Target: Peptidase C39-like domain-containing protein

Target sequence: MTGVNMRFEFYNENPAGRNVGDCTVRAISKALGQSWDATYWNLCIEGNLLKDMPSSNAVWGAYLRRQGFERDIVRDDMSVADFATENPHGTYILALSGHVVCVQDSIIYDTWDSGNEIVLYYWMKED

Starting binder: SEEEVEAFEKYLDAVMAGKSPAVLFSLLVEFRDLADDEDDKLEAADAAQVFFSTGDPTKAEEFLEKLR

Co-folded model of the target and the binder:
Amino acid sequence: MTGVNMRFEFYNENPAGRNVGDCTVRAISKALGQSWDATYWNLCIEGNLLKDMPSSNAVWGAYLRRQGFERDIVRDDMSVADFATENPHGTYILALSGHVVCVQDSIIYDTWDSGNEIVLYYWMKED
Amino acid sequence: SEEEVEAFEKYLDAVMAGKSPAVLFSLLVEFRDLADDEDDKLEAADAAQVFFSTGDPTKAEEFLEKLR
């Protein structure tokens, strides 16, 4: 099988090269085309505004909503890979159990191939 | 108020002077703690987020003029 899943691309723009609990910063930085640092500080601004932790679903969700994203649900048992296949164009931020990942133009951008993980809901920017 | 305007002027001066993100964040928080209007807090946050994302201070400049 020559088609090793090319839908996964390793992506980590943490300036220190660390793989820490920064999946939300990572995914949003890719989705918005902005640096890890800018994303970090923007989430801090949003968290301070809402008086909640920057990594909480309420905070990073509020940030995305103000960036023009809307949240929607998926069918039961839909994997990240299924999502990428069924949504071949556009930029999406997928919430998983304990993890967040960016899918852009059918490519999963993460620090590991999260294609088999189950999607809980996703954010996308409406045209 | 005069206090709100002065606080945001400090923020914008720091932006123009190229101060660190930590300094900018602290000055934005000082403005936010003084601001009464929730729409002003949101607009200031938006201007600061746009600056971090793009390096363009225009929204912050426009907000200051509106605040004055």
């Amino acid at each position: 099988m020559t088609g090793v899943n090319m839908r996964f691309e390793f992506y980590n723009e943490n300036p220190a090269g660390r793989n820490v609990g920064d999946c939300t910063v990572r995914a949003i930085s890719k989705a918005l085309g902005q640096s890890w640092d800018a994303t970090y500080w923007n989430l801090c601004i949003e968290g301070n505004l809402l008086k909640d932790m920057p990594s909480s679903n309420a905070v990073w969700g509020a940030y995305l909503r103000r960036q023009g994203f809307e949240r929607d649900i998926v069918r039961d048992d839909m994997s990240v890979a299924d999502f990428a296949t069924e949504n071949p164009h556009g930029t999406y931020i997928l919430a998983l159990s304990g993890h967040v990942v960016c899918v852009q133009d059918s490519i999963i951008y993460d620090t590991w191939d999260s294609g088999n993980e189950i999607v809980l809901y996703y954010w996308m920017k409406e045209d | 108020s005069e206090e709100e305007v002065e606080a945001f002027e400090k923020y914008l001066d720091a932006v123009m002077a190229g101060k660190s993100p930590a300094v900018l964040f602290s000055l934005l928080v000082e403005f936010r703690d003084l601001a009464d209007d929730e729409d002003d807090k949101l607009e200031a946050a938006d201007a600061a987020q746009v600056f971090f994302s793009t390096g363009d201070p225009t929204k912050a400049e426009e907000f200051l003029e509106k605040l004055r």

All structures and outcomes here are computed, not measured, with each edit's effect inferred from a predicted interface.

## Candidate 1

What do P21->W, F25->L and F52->Q do to the starting binder?

Prediction: Affinity is much lower, and the binder cannot be placed reliably. P21 and F25 on its second helix and F52 on its third all rested against target W41, with both phenylalanines also reaching target I45. Disturbing this nonpolar cluster probably hurts, though no single edit can be blamed.

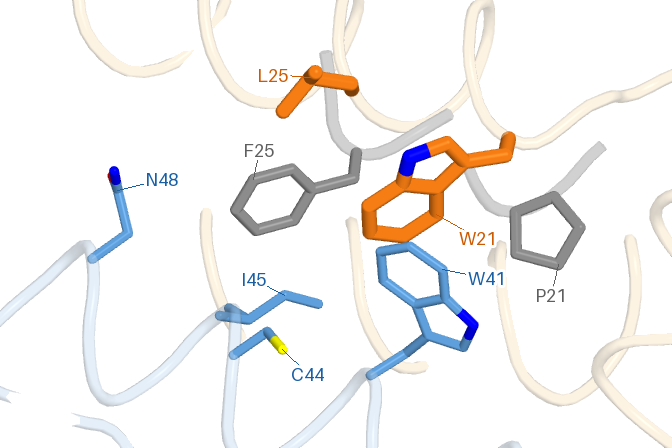
F25->L and P21->W, overlaid on the starting pose near target W41, C44, I45 and N48, with old side chains gray, new ones orange and target residues blue. Each close-up shows one of several predicted models, with close polar atoms joined by dashes; the discussion ignores those that don't recur across predictions.

## Candidate 2

How does the starting binder fare with D13->N, L42->E and F52->M?

Prediction: Affinity is higher. M52 keeps the phenylalanine's contacts with target A38 and W41, and trades target I45 for N42. Binder E42 lies against target L49 as the leucine did, while position 13, on the first helix, has no steady contact before or after. Binder D46 also gains contact with target R66. Flexible methionine may fit better, but the credit cannot be divided. This becomes the working design, with all three edits.

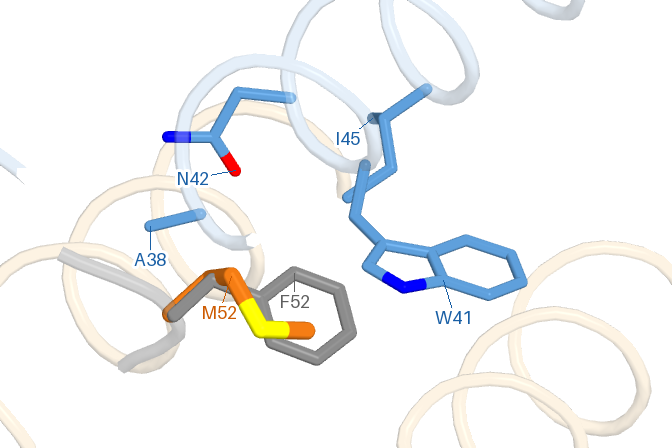
F52->M beside target A38, W41, N42 and I45.

## Candidate 3

What follows from V29->Y, on the binder's second helix?

Prediction: Affinity is much lower, with no dependable docking. The valine only grazed target N48, so there was little contact to lose. More likely, the tyrosine ring is too large for the space.

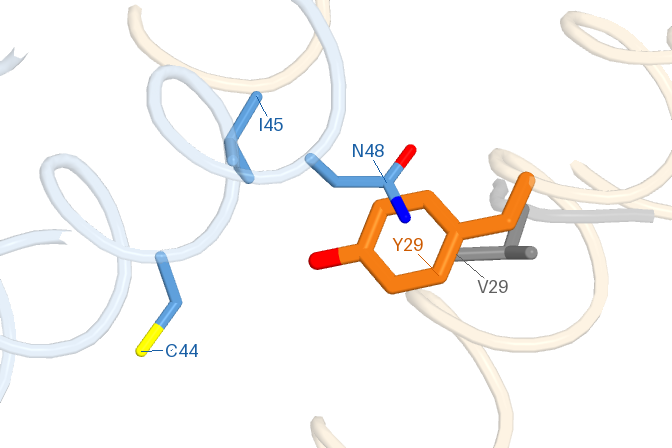
V29->Y near target C44, I45 and N48.

## Candidate 4

How do P21->M, D46->E and Q49->L act together?

Prediction: They give much lower affinity and an uncertain binding position. Binder P21 touched target W41, and binder D46 touched target R66. Binder Q49, on the third helix, hydrogen-bonded to target N42, E46 and R66. Leucine's side chain cannot make such bonds, so it is a plausible culprit among the three.

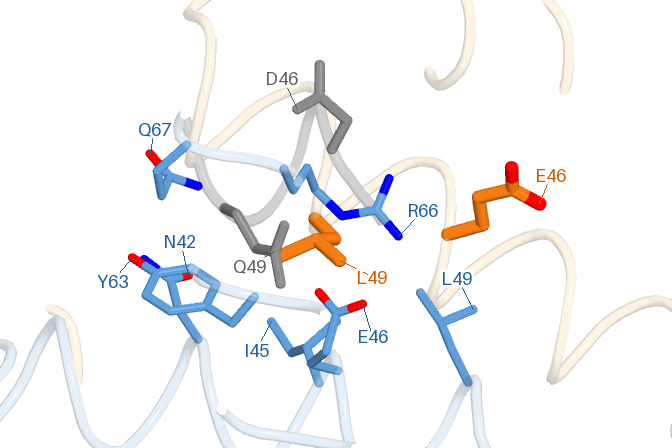
Q49->L and D46->E amid target N42, I45, E46, L49, Y63, R66 and Q67.

## Candidate 5

What happens with M52->R?

Prediction: Affinity is much lower, and no trustworthy complex emerges. The methionine sat against target A38, W41 and N42. Arginine is also long and flexible, but its charged tip is probably costly to bury on this largely nonpolar patch.

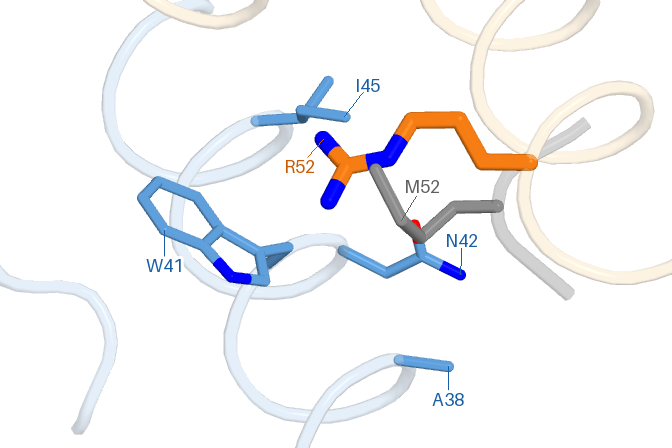
M52->R, overlaid on the working design's pose beside target A38, W41, N42 and I45.

## Candidate 6

What is the effect of R32->E, E42->R and A45->I?

Prediction: Affinity is lower. Binder R32 hydrogen-bonded to the backbone of target I45 and leaned on target L49, whereas E32 only brushes target N48 and L49. Binder R42 likewise makes just faint contact. The new isoleucine touches more than alanine did, meeting target I45, L49 and R66, but binder A22 loses target W41 and binder Q49 loses its bond to target R66. Added bulk at one spot may cost fit elsewhere, although the charge reversals could also be responsible.

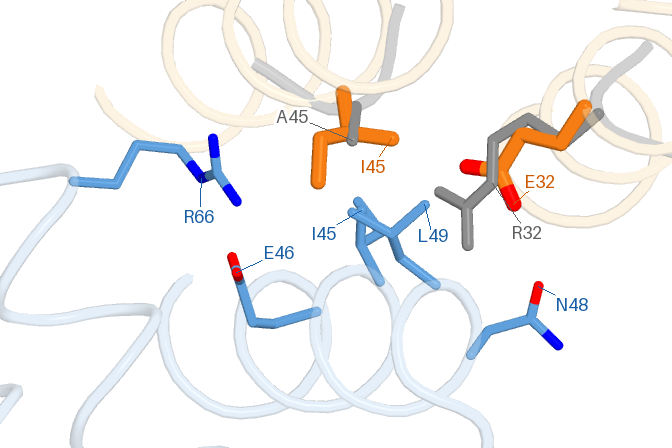
A45->I and R32->E near target I45, E46, N48, L49 and R66.

## Candidate 7

Where does Q49->I take the binder?

Prediction: It leads to much lower affinity, with no settled pose. The glutamine lay against target N42, I45 and Y63 while hydrogen-bonding to target N42, E46 and R66. Isoleucine offers nonpolar surface but no side-chain hydrogen bonds, which suggests those bonds matter.

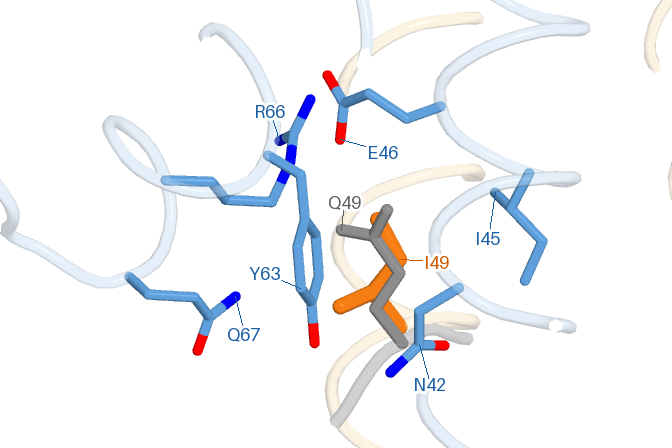
Q49->I among target N42, I45, E46, Y63, R66 and Q67.

## Candidate 8

What does D46->Q do on the binder's third helix?

Prediction: Affinity is much lower, and the docking becomes unreliable. The aspartate rested against positively charged target R66. Glutamine is neutral and longer, so lost attraction or a poorer fit could explain the result.

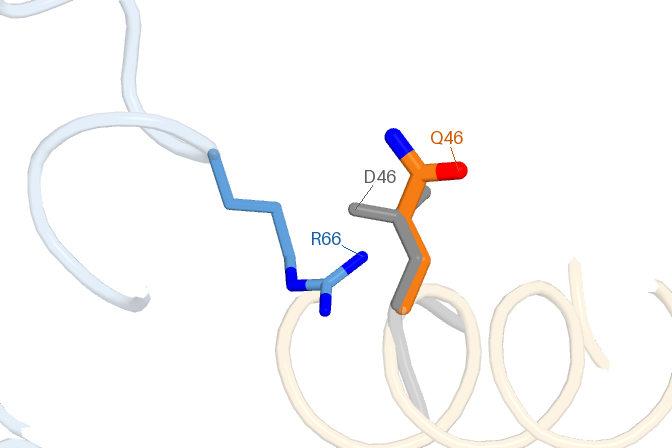
D46->Q next to target R66.

## Candidate 9

How does the binder respond to Q49->E?

Prediction: Much lower affinity results, without a credible pose. Glutamate has nearly glutamine's shape, but cannot normally donate hydrogen bonds. It probably loses the bonds to target E46 and the N42 backbone, and may repel E46. Having target R66 nearby does not appear to compensate.

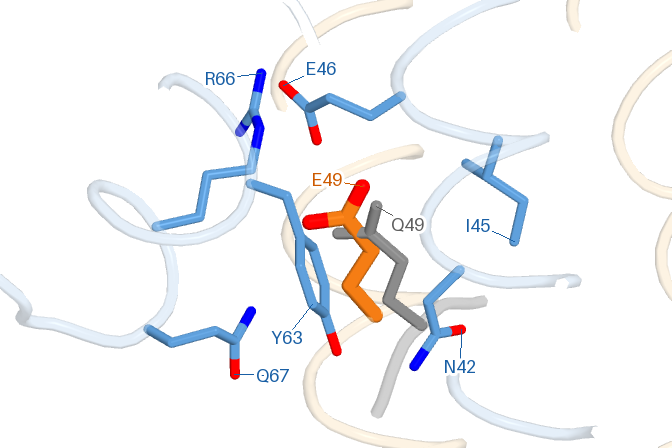
Q49->E among target N42, I45, E46, Y63, R66 and Q67.

## Candidate 10

What comes of E42->Q?

Prediction: Affinity is much lower. The glutamate lay against target L49, while the glutamine hydrogen-bonds to target R66 instead. Binder R32 loses its hold on target L49 and the I45 backbone, and ends up near the like charge of target K51. The new bond seems a poor exchange for these changes around L49.

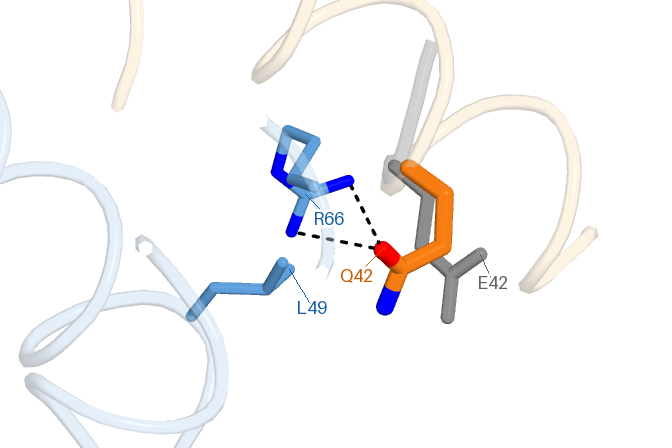
E42->Q with target L49 and R66.

## Candidate 11

What is the outcome of S53->L, on the binder's third helix?

Prediction: Affinity is much lower, and the model cannot seat the binder with confidence. The serine hydrogen-bonded to target Q34 and N42. Leucine removes the hydroxyl and adds bulk, and either could spoil this polar contact.

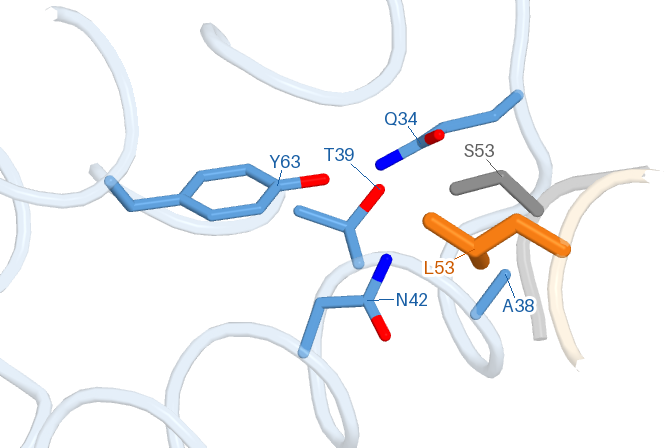
S53->L, overlaid on the working design's pose near target Q34, A38, T39, N42 and Y63.

## Candidate 12

How does A45->G affect the binder?

Prediction: The edit brings much lower affinity and no reliable placement. The alanine made only slight contact with target I45 and L49, which hardly explains so large a drop. Glycine may instead loosen the third helix, which carries binder Q49, M52 and S53.

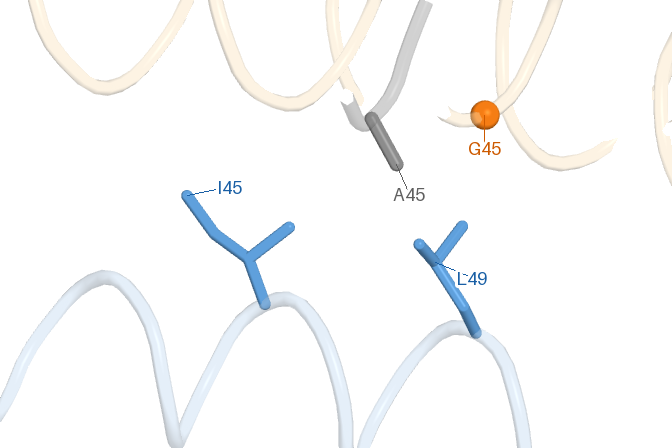
A45->G beside target I45 and L49.

## Candidate 13

What does Q49->L do on its own?

Prediction: Affinity is much lower, and the binding position is unresolved. This edit alone is therefore enough to give the kind of loss seen in candidate 4. Like isoleucine, leucine cannot reproduce the glutamine's side-chain bonds to target N42, E46 and R66.

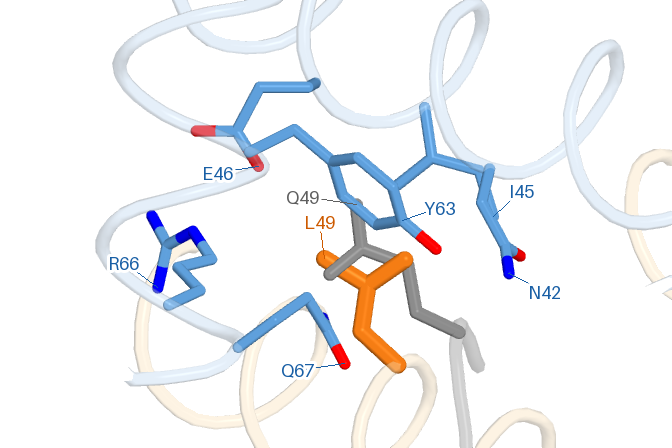
Q49->L among target N42, I45, E46, Y63, R66 and Q67.

## Candidate 14

How do L28->H, A45->Q and D46->N fare together?

Prediction: Affinity is much lower, with no convincing complex. Binder L28, on the second helix, rested on target I45, and binder A45 skimmed target I45 and L49. Both edits put polar groups beside these nonpolar residues, while D46->N removes a negative charge beside target R66. Any of the three could contribute.

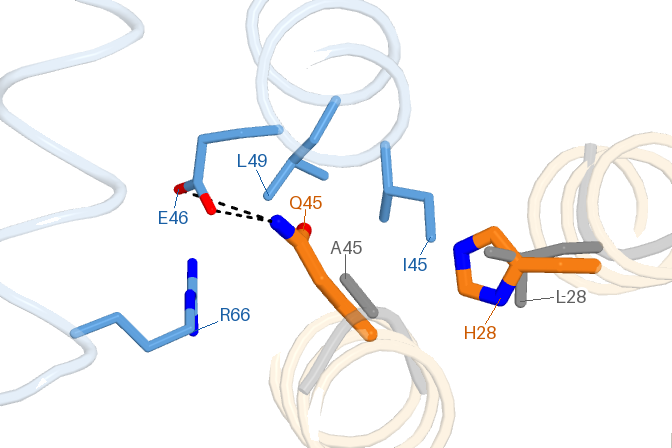
A45->Q and L28->H near target I45, E46, L49 and R66.

## Candidate 15

What results from P21->I, on the binder's second helix?

Prediction: Affinity is much lower, and the pose is in doubt. Proline sat against target W41, and isoleucine is also nonpolar, so polarity is an unlikely cause. Proline's compact ring or its constraint on the backbone may be what counts.

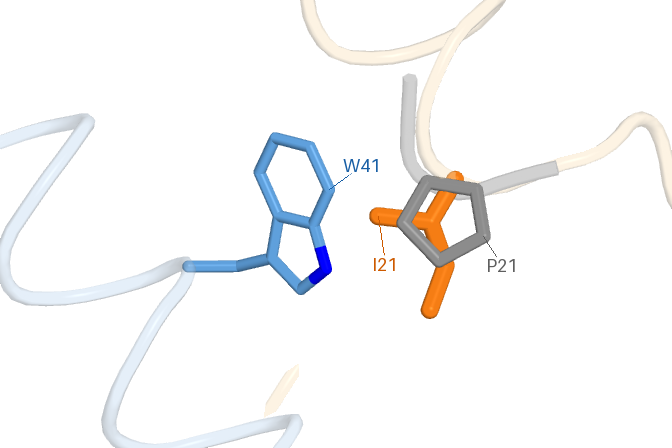
P21->I next to target W41.

## Candidate 16

What does R32->F do on the binder's second helix?

Prediction: Affinity is much higher. Phenylalanine gives up the arginine's hydrogen bond to the backbone of target I45 but still lies against target L49, and binder V29 now settles against target N48. A nonpolar ring probably suits the leucine better, and it removes a positive charge from the vicinity of target K51. The working design takes on this edit.

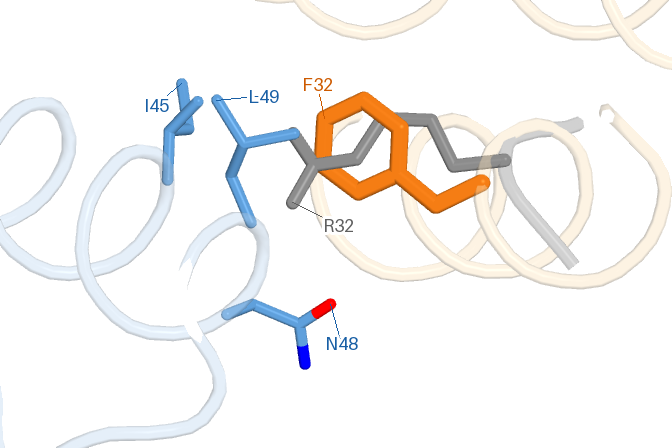
R32->F beside target I45, N48 and L49.

## Candidate 17

What happens when A22->G, E42->K and Q49->L are combined?

Prediction: Affinity is much lower. Binder L49 fits against target N42, I45, Y63 and R66, but the glutamine's hydrogen bonds are gone. G22 only grazes target W41, where alanine had firm contact. Binder K42 puts a positive charge near target R66, and binder V29 loses target N48. The drop agrees with the earlier results for Q49->L, though the other edits may add to it.

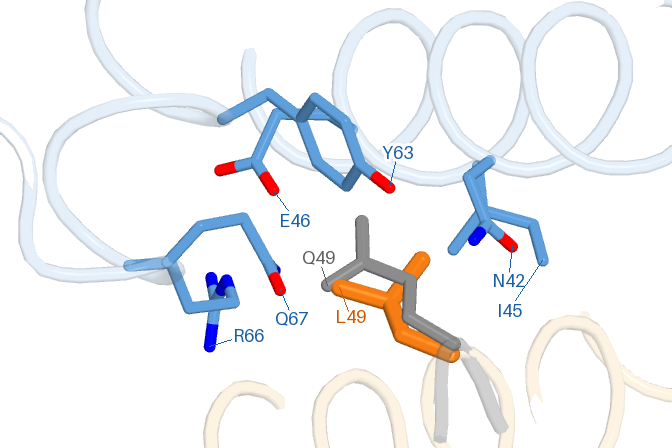
Q49->L surrounded by target N42, I45, E46, Y63, R66 and Q67.

## Candidate 18

What do A22->R, V29->L and K41->N do?

Prediction: They give much lower affinity. R22 makes only faint contact with target W41, where alanine sat snugly, and binder F25 loses target N48. Binder L29 still meets target N48, and binder N41, on the third helix, still meets target L49 as the lysine did. Larger side chains may displace the second helix, but these modest contact changes do not fully explain the drop.

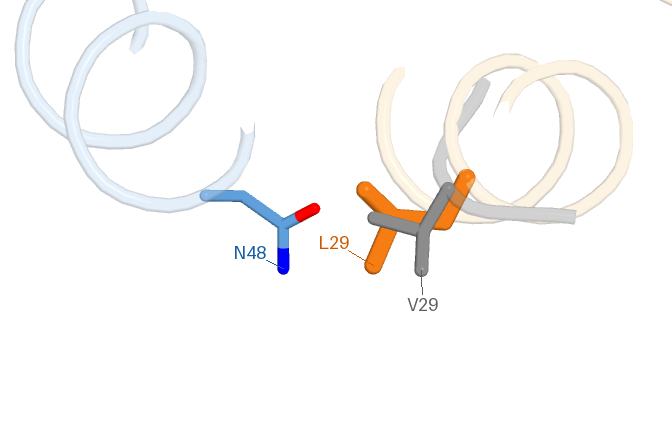
V29->L next to target N48.

## What the target wants

The best design is candidate 16, carrying D13->N, R32->F, L42->E and F52->M. Its modelled interface is confident, and its predicted affinity is much higher than the starting binder's.

Final binder: SEEEVEAFEKYLNAVMAGKSPAVLFSLLVEFFDLADDEDDKEEAADAAQVFMSTGDPTKAEEFLEKLR

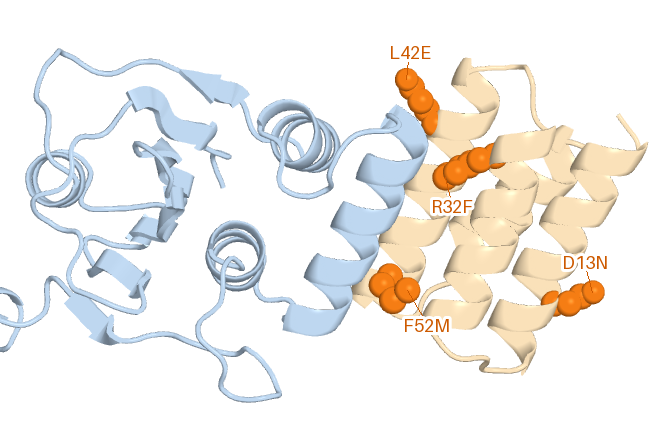
The whole final complex, with the target pale blue, the binder pale orange and side chains that differ from the start as orange spheres.

The predictions favor nonpolar cover along the target helix bearing W41, I45 and L49. Binder P21, A22, F25 and M52 gather around target W41, while binder F25 and L28 cover target I45. They favor proline over isoleucine at binder position 21 and methionine over arginine at 52. The clearest gain is phenylalanine at binder position 32, against target L49, which binder K41 also touches.

On the polar side, the predictions favor glutamine at binder position 49, able to both donate and accept hydrogen bonds with target N42, E46 and R66. They also favor a small hydroxyl at binder position 53, facing target Q34 and N42, and acidic D46 and E42 over glutamine near target R66 and L49.

Changes the predictions disfavor include a bulky ring in place of binder V29, glycine in place of binder A45, and nonpolar substitutes for binder Q49 or S53.